# Shaping a minibinder against an Icd-like protein

The target is the host cell division inhibitor Icd-like protein from Alphaproteobacteria, possibly a single domain of it: MSRIPVKPFLITKDEQGMFRLTVRVTRFNSQNYPLVTATLQDETFKTMAATRAFAREFFGAEPGQYATK

The starting design is a 92-residue minibinder: DLLIIEILGPNRMRVRFPKATFTESLKRKIVKVFSSFFPEFREDIEEFVDQAFSSPSSKSEVEIPTDKGTATIEYIKEKDGTVVFILDYKKN

Predicted complex (target, then binder):
């Protein structure tokens, strides 16, 4: 059983060099297993700043909640 | 029934169907297939399949850590309306 928390906002680059946002949610089910759901947002962004602005506006993202790859 | 089930390898399967009929019957069939491998997670699998039916996002996955390995279920909604689910399993 993993106890390492994932950051809720993963920012990656696609093959065209555009930024993408993946929203990750961890919840524990009735058996106390940590299930991680990772949902890729359909939007693409030219900059990291635009990606973070979208995450703030639509998901309430705060500093320190981002991971990058 | 337009459900296509493909075995992609010893630990990977794919289920495909055209968009036209997201019905409760089809949902139950998908849940039944995936739950047969991990019956203890049937409710979690059902919730994820429900997400595919209701969510506007075209791609999502859930990672389910079991005692013996990690199961991953992913959905992808293709532009032509085809919905694809992929079950992948990785032993510990």
């Amino acid at each position: 059983m993993s106890r390492i928390p994932v950051k809720p906002f993963l920012i990656t680059k696609d093959e065209q060099g555009m930024f993408r946002l993946t929203v990750r949610v961890t919840r524990f089910n009735s058996q106390n297993y940590p299930l991680v759901t990772a949902t890729l947002q359909d939007e693409t962004f030219k900059t990291m700043a635009a990606t973070r602005a979208f995450a703030r506006e639509f998901f309430g993202a705060e500093p320190g909640q981002y991971a990058t790859k | 029934d337009l459900l296509i089930i493909e075995i992609l390898g010893p630990n990977r399967m794919r289920v495909r169907f055209p968009k036209a009929t997201f019905t409760e019957s089809l949902k139950r069939k998908i849940v039944k297939v995936f739950s047969s491998f991990f019956p203890e997670f049937r409710e979690d699998i059902e919730e994820f399949v429900d997400q595919a039916f209701s969510s506007p996002s075209s791609k999502s996955e859930v990672e389910i850590p079991t005692d013996k390995g990690t199961a991953t279920i992913e959905y992808i909604k293709e532009k032509d309306g085809t919905v694809v689910f992929i079950l992948d399993y990785k032993k510990n």

The site centers on a target strand running from Y33 to L40. The binder's strand 3 lies alongside it, pairing backbone to backbone with target V36, A38 and L40. The binder's helix 2 faces target R27, N29 and L35, while its loops reach target Q31, Y33 and D42.

All structures here are generated by a model, and their binding effects are predicted by scoring rather than measured. Every substitution is in the binder, and each trial builds on the best design so far and is compared with it.

## Trial 1

Problem: What happens with the loop substitutions F41I and D67F?

Solution: The pair is predicted to be very harmful. Originally, F41 rests against target Y33 and D67 hydrogen-bonds to it. Neither replacement keeps a steady target contact, and binder S60 also loses its hydrogen bonds. Tyrosine offers a flat ring and a hydroxyl, and this variant probably suffers from giving up a partner for each.

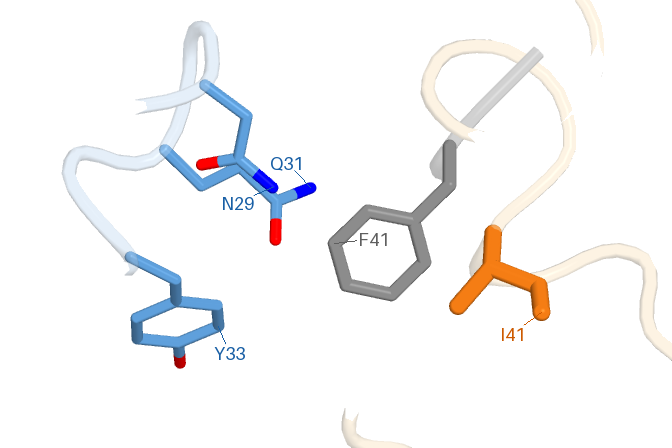
F41I near target N29, Q31 and Y33, with the old side chain gray, the new one orange and target residues blue. Each close-up shows one of several predicted models, with close polar atoms joined by dashes; the text goes by what most predictions agree on, which may be fewer bonds.

## Trial 2

Problem: How do D44E in helix 2 and K59W in strand 3 fare?

Solution: They bring a large predicted loss. D44 forms a salt bridge with target R27, hydrogen-bonds to N29 and packs against N29 and L35. Glutamate has the same charge but only grazes N29 and L35, suggesting that length matters. W59 keeps its backbone bond and packing with target L40 and adds packing against A38, so suspicion falls mainly on position 44.

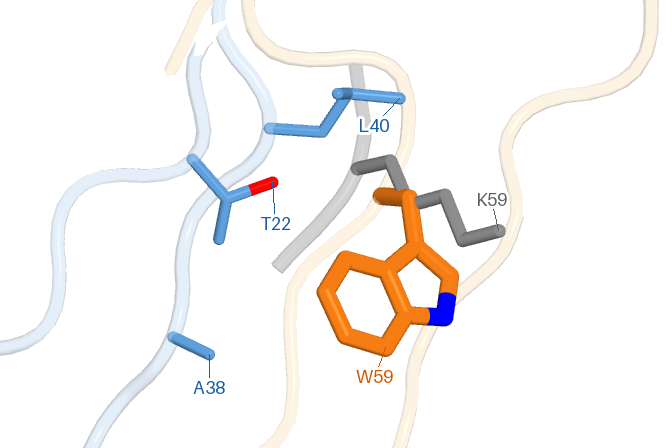
K59W with target T22, A38 and L40.

## Trial 3

Problem: What do the loop substitutions F41Y and S58K do?

Solution: The variant is inferior by the score. Y41 extends phenylalanine's packing from target Y33 to P34 and L35, and hydrogen-bonds to the P34 backbone. However, K58 loses serine's hydrogen bonds to target D42, barely reaching it despite their opposite charges. Binder E47 also loses its salt bridge to target R27. These losses may outweigh the new contacts.

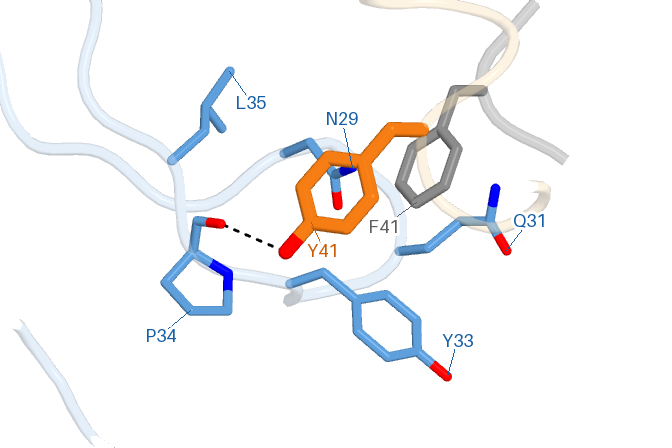
F41Y among target N29, Q31, Y33, P34 and L35.

## Trial 4

Problem: How does strand 3 take V62Y and E63R?

Solution: By the model, this design is far less likely to bind. In the starting design, V62 packs against target L35 and E63 pairs with the V36 backbone. The variant has no reliable pose to inspect, but a tyrosine may fit poorly where a compact valine sits.

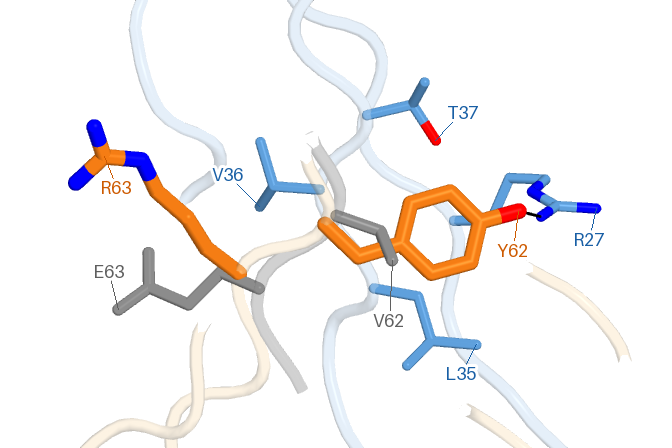
V62Y and E63R with target R27, L35, V36 and T37.

## Trial 5

Problem: What follows from F41A and D67P in the loops?

Solution: The result is a large predicted loss. Alanine loses phenylalanine's contact with target Y33. P67 packs against that ring, but its side chain cannot replace aspartate's hydrogen bond. Binder I64 also loses its packing with target L35. As in trial 1, both partners of Y33 change, so their contributions cannot be separated.

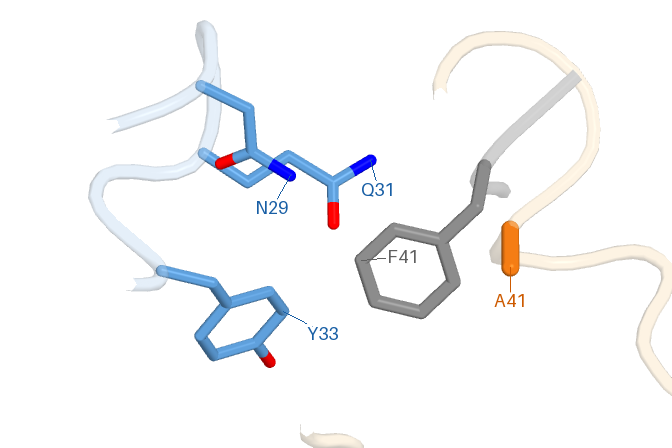
F41A near target N29, Q31 and Y33.

## Trial 6

Problem: What comes of pairing F48K in helix 2 with the loop substitution D67E?

Solution: This variant is far inferior by the score. F48 only brushes target T37, while D67 hydrogen-bonds to target Y33. The new complex cannot be placed confidently, leaving the cause open. Lysine might disrupt the binder's own hydrophobic packing, or glutamate might be too long for the Y33 bond.

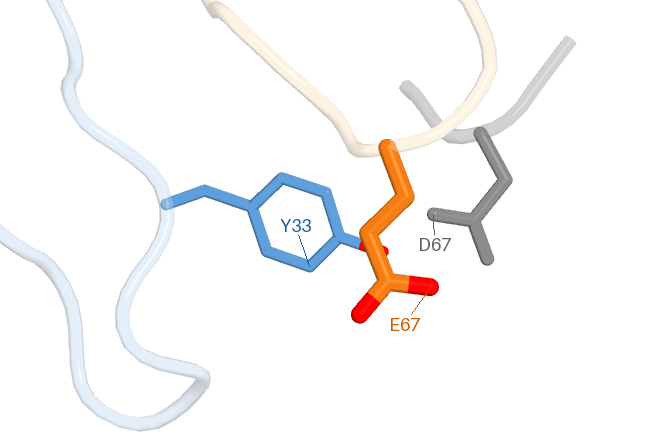
D67E beside target Y33, with the variant laid onto the earlier design's pose.

## Trial 7

Problem: How do P56H in a loop and V62S in strand 3 affect the design?

Solution: Together they are predicted to be very harmful, and no dependable pose emerges. P56 hardly meets target D42, whereas V62 packs against target L35. Small, polar serine is plausibly a poor partner for leucine, although removing proline could also loosen the loop.

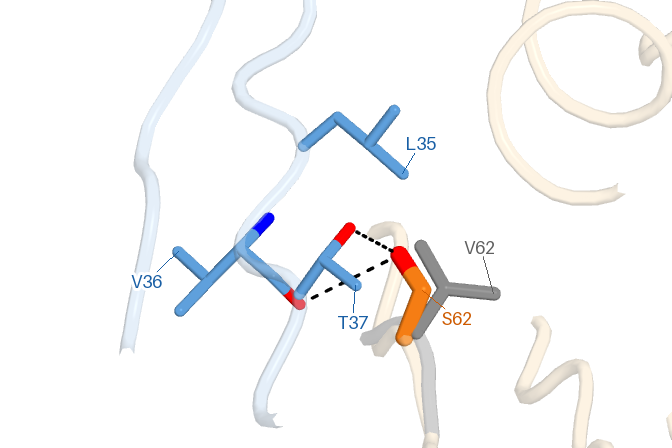
V62S with target L35, V36 and T37.

## Trial 8

Problem: What do P65K and T66I do in strand 3?

Solution: They are predicted to be harmless, with no clear benefit. K65 retains proline's packing against target P34 and adds a backbone hydrogen bond to it, possible because lysine has the backbone NH that proline lacks. I66, like threonine, only skims target Y33. The extra bond does not translate into a better design here.

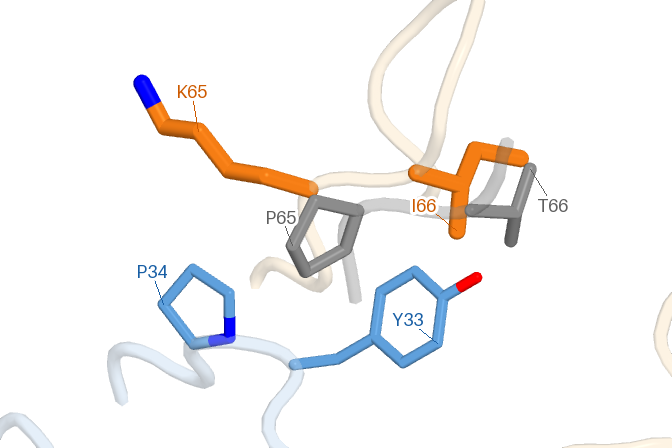
P65K and T66I beside target Y33 and P34.

## Trial 9

Problem: What is the effect of D44I in helix 2 with E61T in strand 3?

Solution: The model makes binding far less likely and finds no trustworthy pose. Isoleucine cannot reproduce aspartate's salt bridge to target R27 or its hydrogen bond to N29. E61 meets target A38 through its backbone, which threonine could also do, so D44I is the likelier cause.

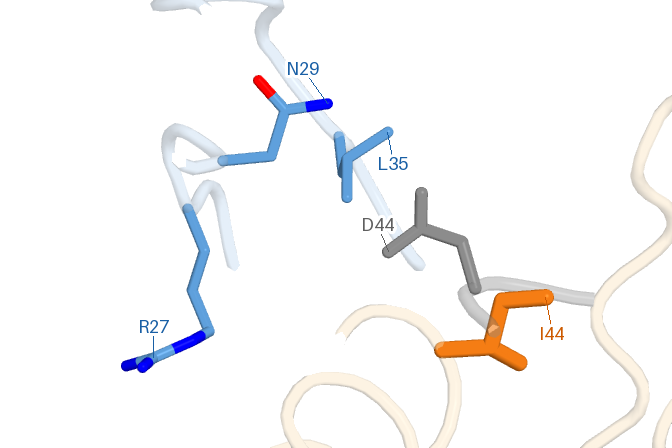
D44I with target R27, N29 and L35.

## Trial 10

Problem: How do S60M and E63T in strand 3 fare?

Solution: The pair gives a predicted gain and is carried forward as the best design so far. M60 gives up serine's hydrogen bonds to target A38 and T39 but still packs against T39. T63 preserves the backbone bond to target V36. Elsewhere, binder S57 bonds to the target L40 backbone and binder V62 packs against target T37, although binder F41 leaves target Y33. Methionine's larger nonpolar surface or threonine's preference for strands could explain the gain.

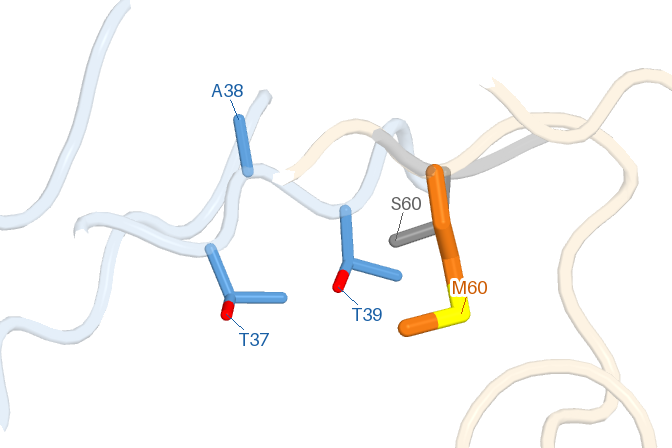
S60M with target T37, A38 and T39.

## Trial 11

Problem: What happens when E61A and P65F are added to strand 3?

Solution: The variant is superior by the score and becomes the best design so far. A61 keeps the backbone bond to target A38. Where proline packs only against target P34, F65 covers I4, P34 and V36 and bonds to the P34 backbone. Binder F41 now packs against target Q31 and Y33, while binder S58 releases target D42. Lysine makes the same backbone bond in trial 8 without a gain, so the ring's wider hydrophobic contact is the likelier benefit, though E61A may contribute.

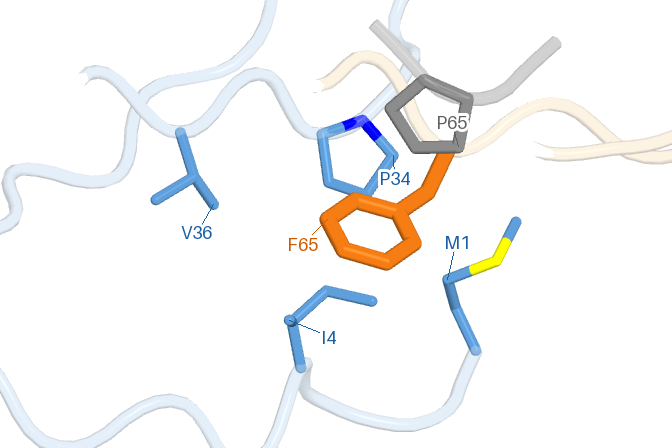
P65F with target M1, I4, P34 and V36.

## Trial 12

Problem: What do D67N in a loop and T70I in strand 4 change?

Solution: The pair is predicted to be neutral and is not kept. Asparagine, similar in size to aspartate, preserves the hydrogen bond to target Y33, which apparently needs no negative charge. Position 70 has no steady target contact with either side chain.

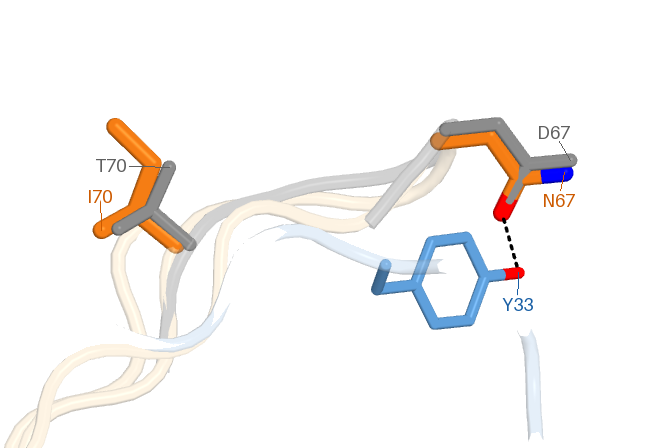
D67N and T70I, with target Y33.

## Trial 13

Problem: What about D67N with T66S in strand 3?

Solution: By the score, the design is about level with the best so far. S66 packs against target Y33 as threonine does, and N67 keeps the hydrogen bond while adding packing. Binder D44 loses its salt bridge to target R27, suggesting that this bridge is not indispensable.

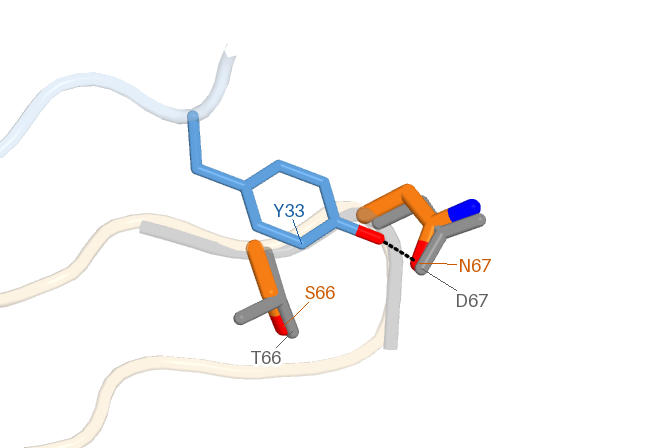
T66S and D67N beside target Y33.

## Trial 14

Problem: How do D44S in helix 2 and F65L in strand 3 compare?

Solution: They produce a large predicted loss. S44 keeps the hydrogen bond to target N29 but loses the salt bridge and packing. L65 still bonds to and packs against target P34 but no longer reaches I4 or V36. Binder D67 also loses its bond to target Y33. Both smaller side chains cover less of the target, and either could be responsible.

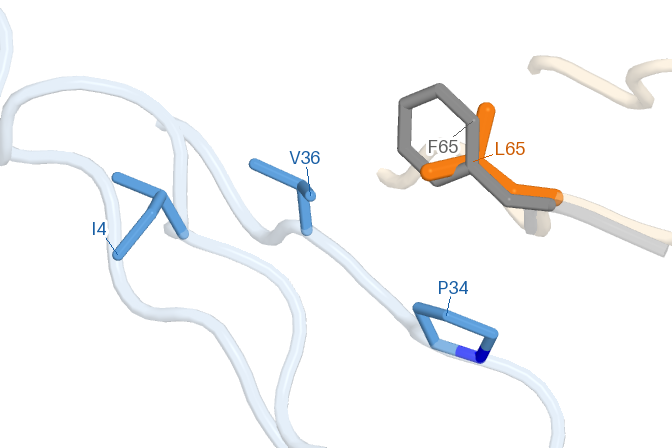
F65L with target I4, P34 and V36.

## Trial 15

Problem: What follows from S57Y in a loop and A61R in strand 3?

Solution: Binding is about as likely as before, by the model. Y57 trades serine's bond to the target L40 backbone for packing against target T39 and Q41 and a hydrogen bond to Q41, perhaps an even exchange. R61 retains the backbone bond to target A38.

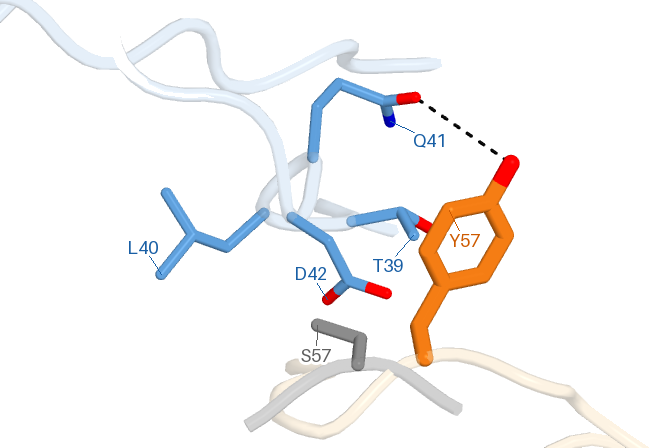
S57Y with target T39, L40, Q41 and D42.

## Trial 16

Problem: What do K32R in helix 1 and A61M in strand 3 do?

Solution: They are predicted to be harmless but offer no advantage. Neither side chain at position 32 steadily contacts the target. M61 bonds to target A38 just as alanine does, suggesting that this position works mainly through its backbone.

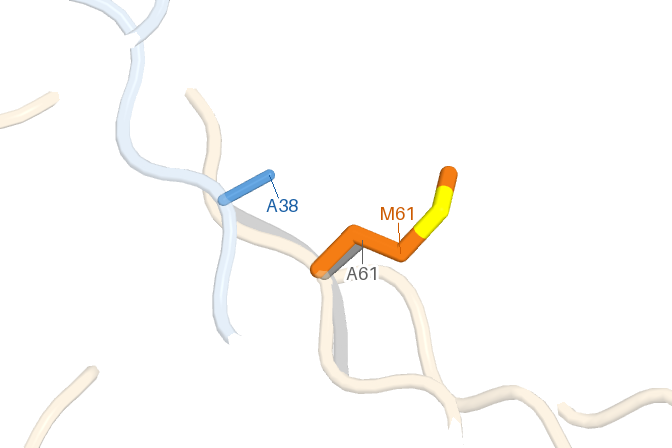
A61M beside target A38.

## Trial 17

Problem: How do P56K in a loop and V62G in strand 3 fare?

Solution: The design is less likely to bind, by the model. K56, like proline, hardly reaches target D42. G62 loses valine's packing against target L35, and binder F41 leaves target Q31 and Y33, although binder S58 regains its bonds to target D42. Glycine probably leaves a gap and makes the strand more flexible.

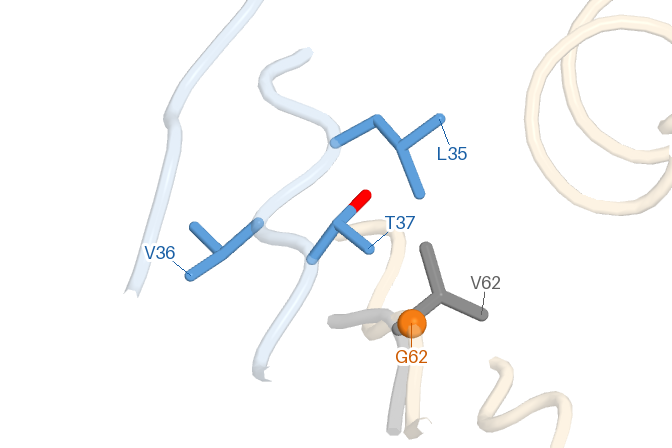
V62G with target L35, V36 and T37.

## Trial 18

Problem: What comes of D44Y in helix 2 with T66L in strand 3?

Solution: The pair is predicted to be harmful. Y44 still bonds to target N29 and packs against L35, but loses the R27 salt bridge and the packing with N29. L66 keeps threonine's contact with target Y33. Binder F41 loses its packing against target Q31 and Y33, perhaps because the bulky tyrosine disturbs its surroundings.

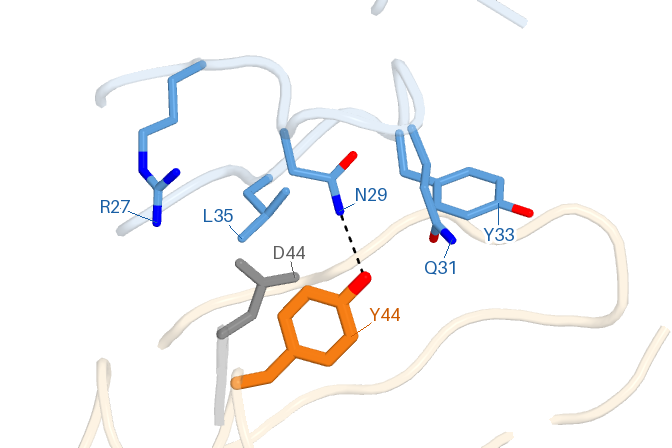
D44Y among target R27, N29, Q31, Y33 and L35.

## What the predictions favor

The best design overall comes from trial 11. It carries S60M, E61A, E63T and P65F and is far superior to the start by the score.

Final sequence: DLLIIEILGPNRMRVRFPKATFTESLKRKIVKVFSSFFPEFREDIEEFVDQAFSSPSSKMAVTIFTDKGTATIEYIKEKDGTVVFILDYKKN

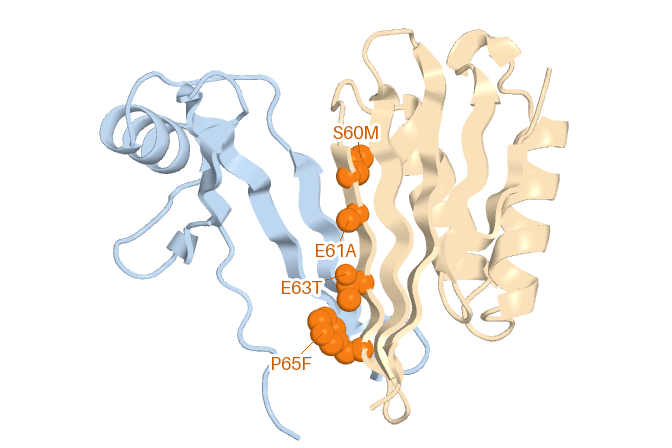
The whole final complex, with the target pale blue, the binder pale orange and side chains that differ from the start as orange spheres.

Because substitutions come in pairs, preferences at single positions are inferences. The predictions favor a binder strand whose positions 59, 61, 63 and 65 pair with the backbone of target L40, A38, V36 and P34. Along it, they favor methionine at 60 against target T39, threonine at 63, valine at 62 with I64 against target L35, and an aromatic ring at 65 spanning target I4, P34 and V36. Position 61 accepts varied side chains.

Around that strand, they favor a short acidic side chain at binder position 44, facing target R27, N29 and L35, with binder E47 also meeting R27. Target Y33 is best served by phenylalanine at binder position 41 and a short hydrogen-bonding residue, aspartate or asparagine, at 67.

The changes to avoid are replacing D44, even with glutamate, putting a bulky, polar or absent side chain at 62, shrinking the ring at 65, and removing both F41 and the hydrogen bond at 67.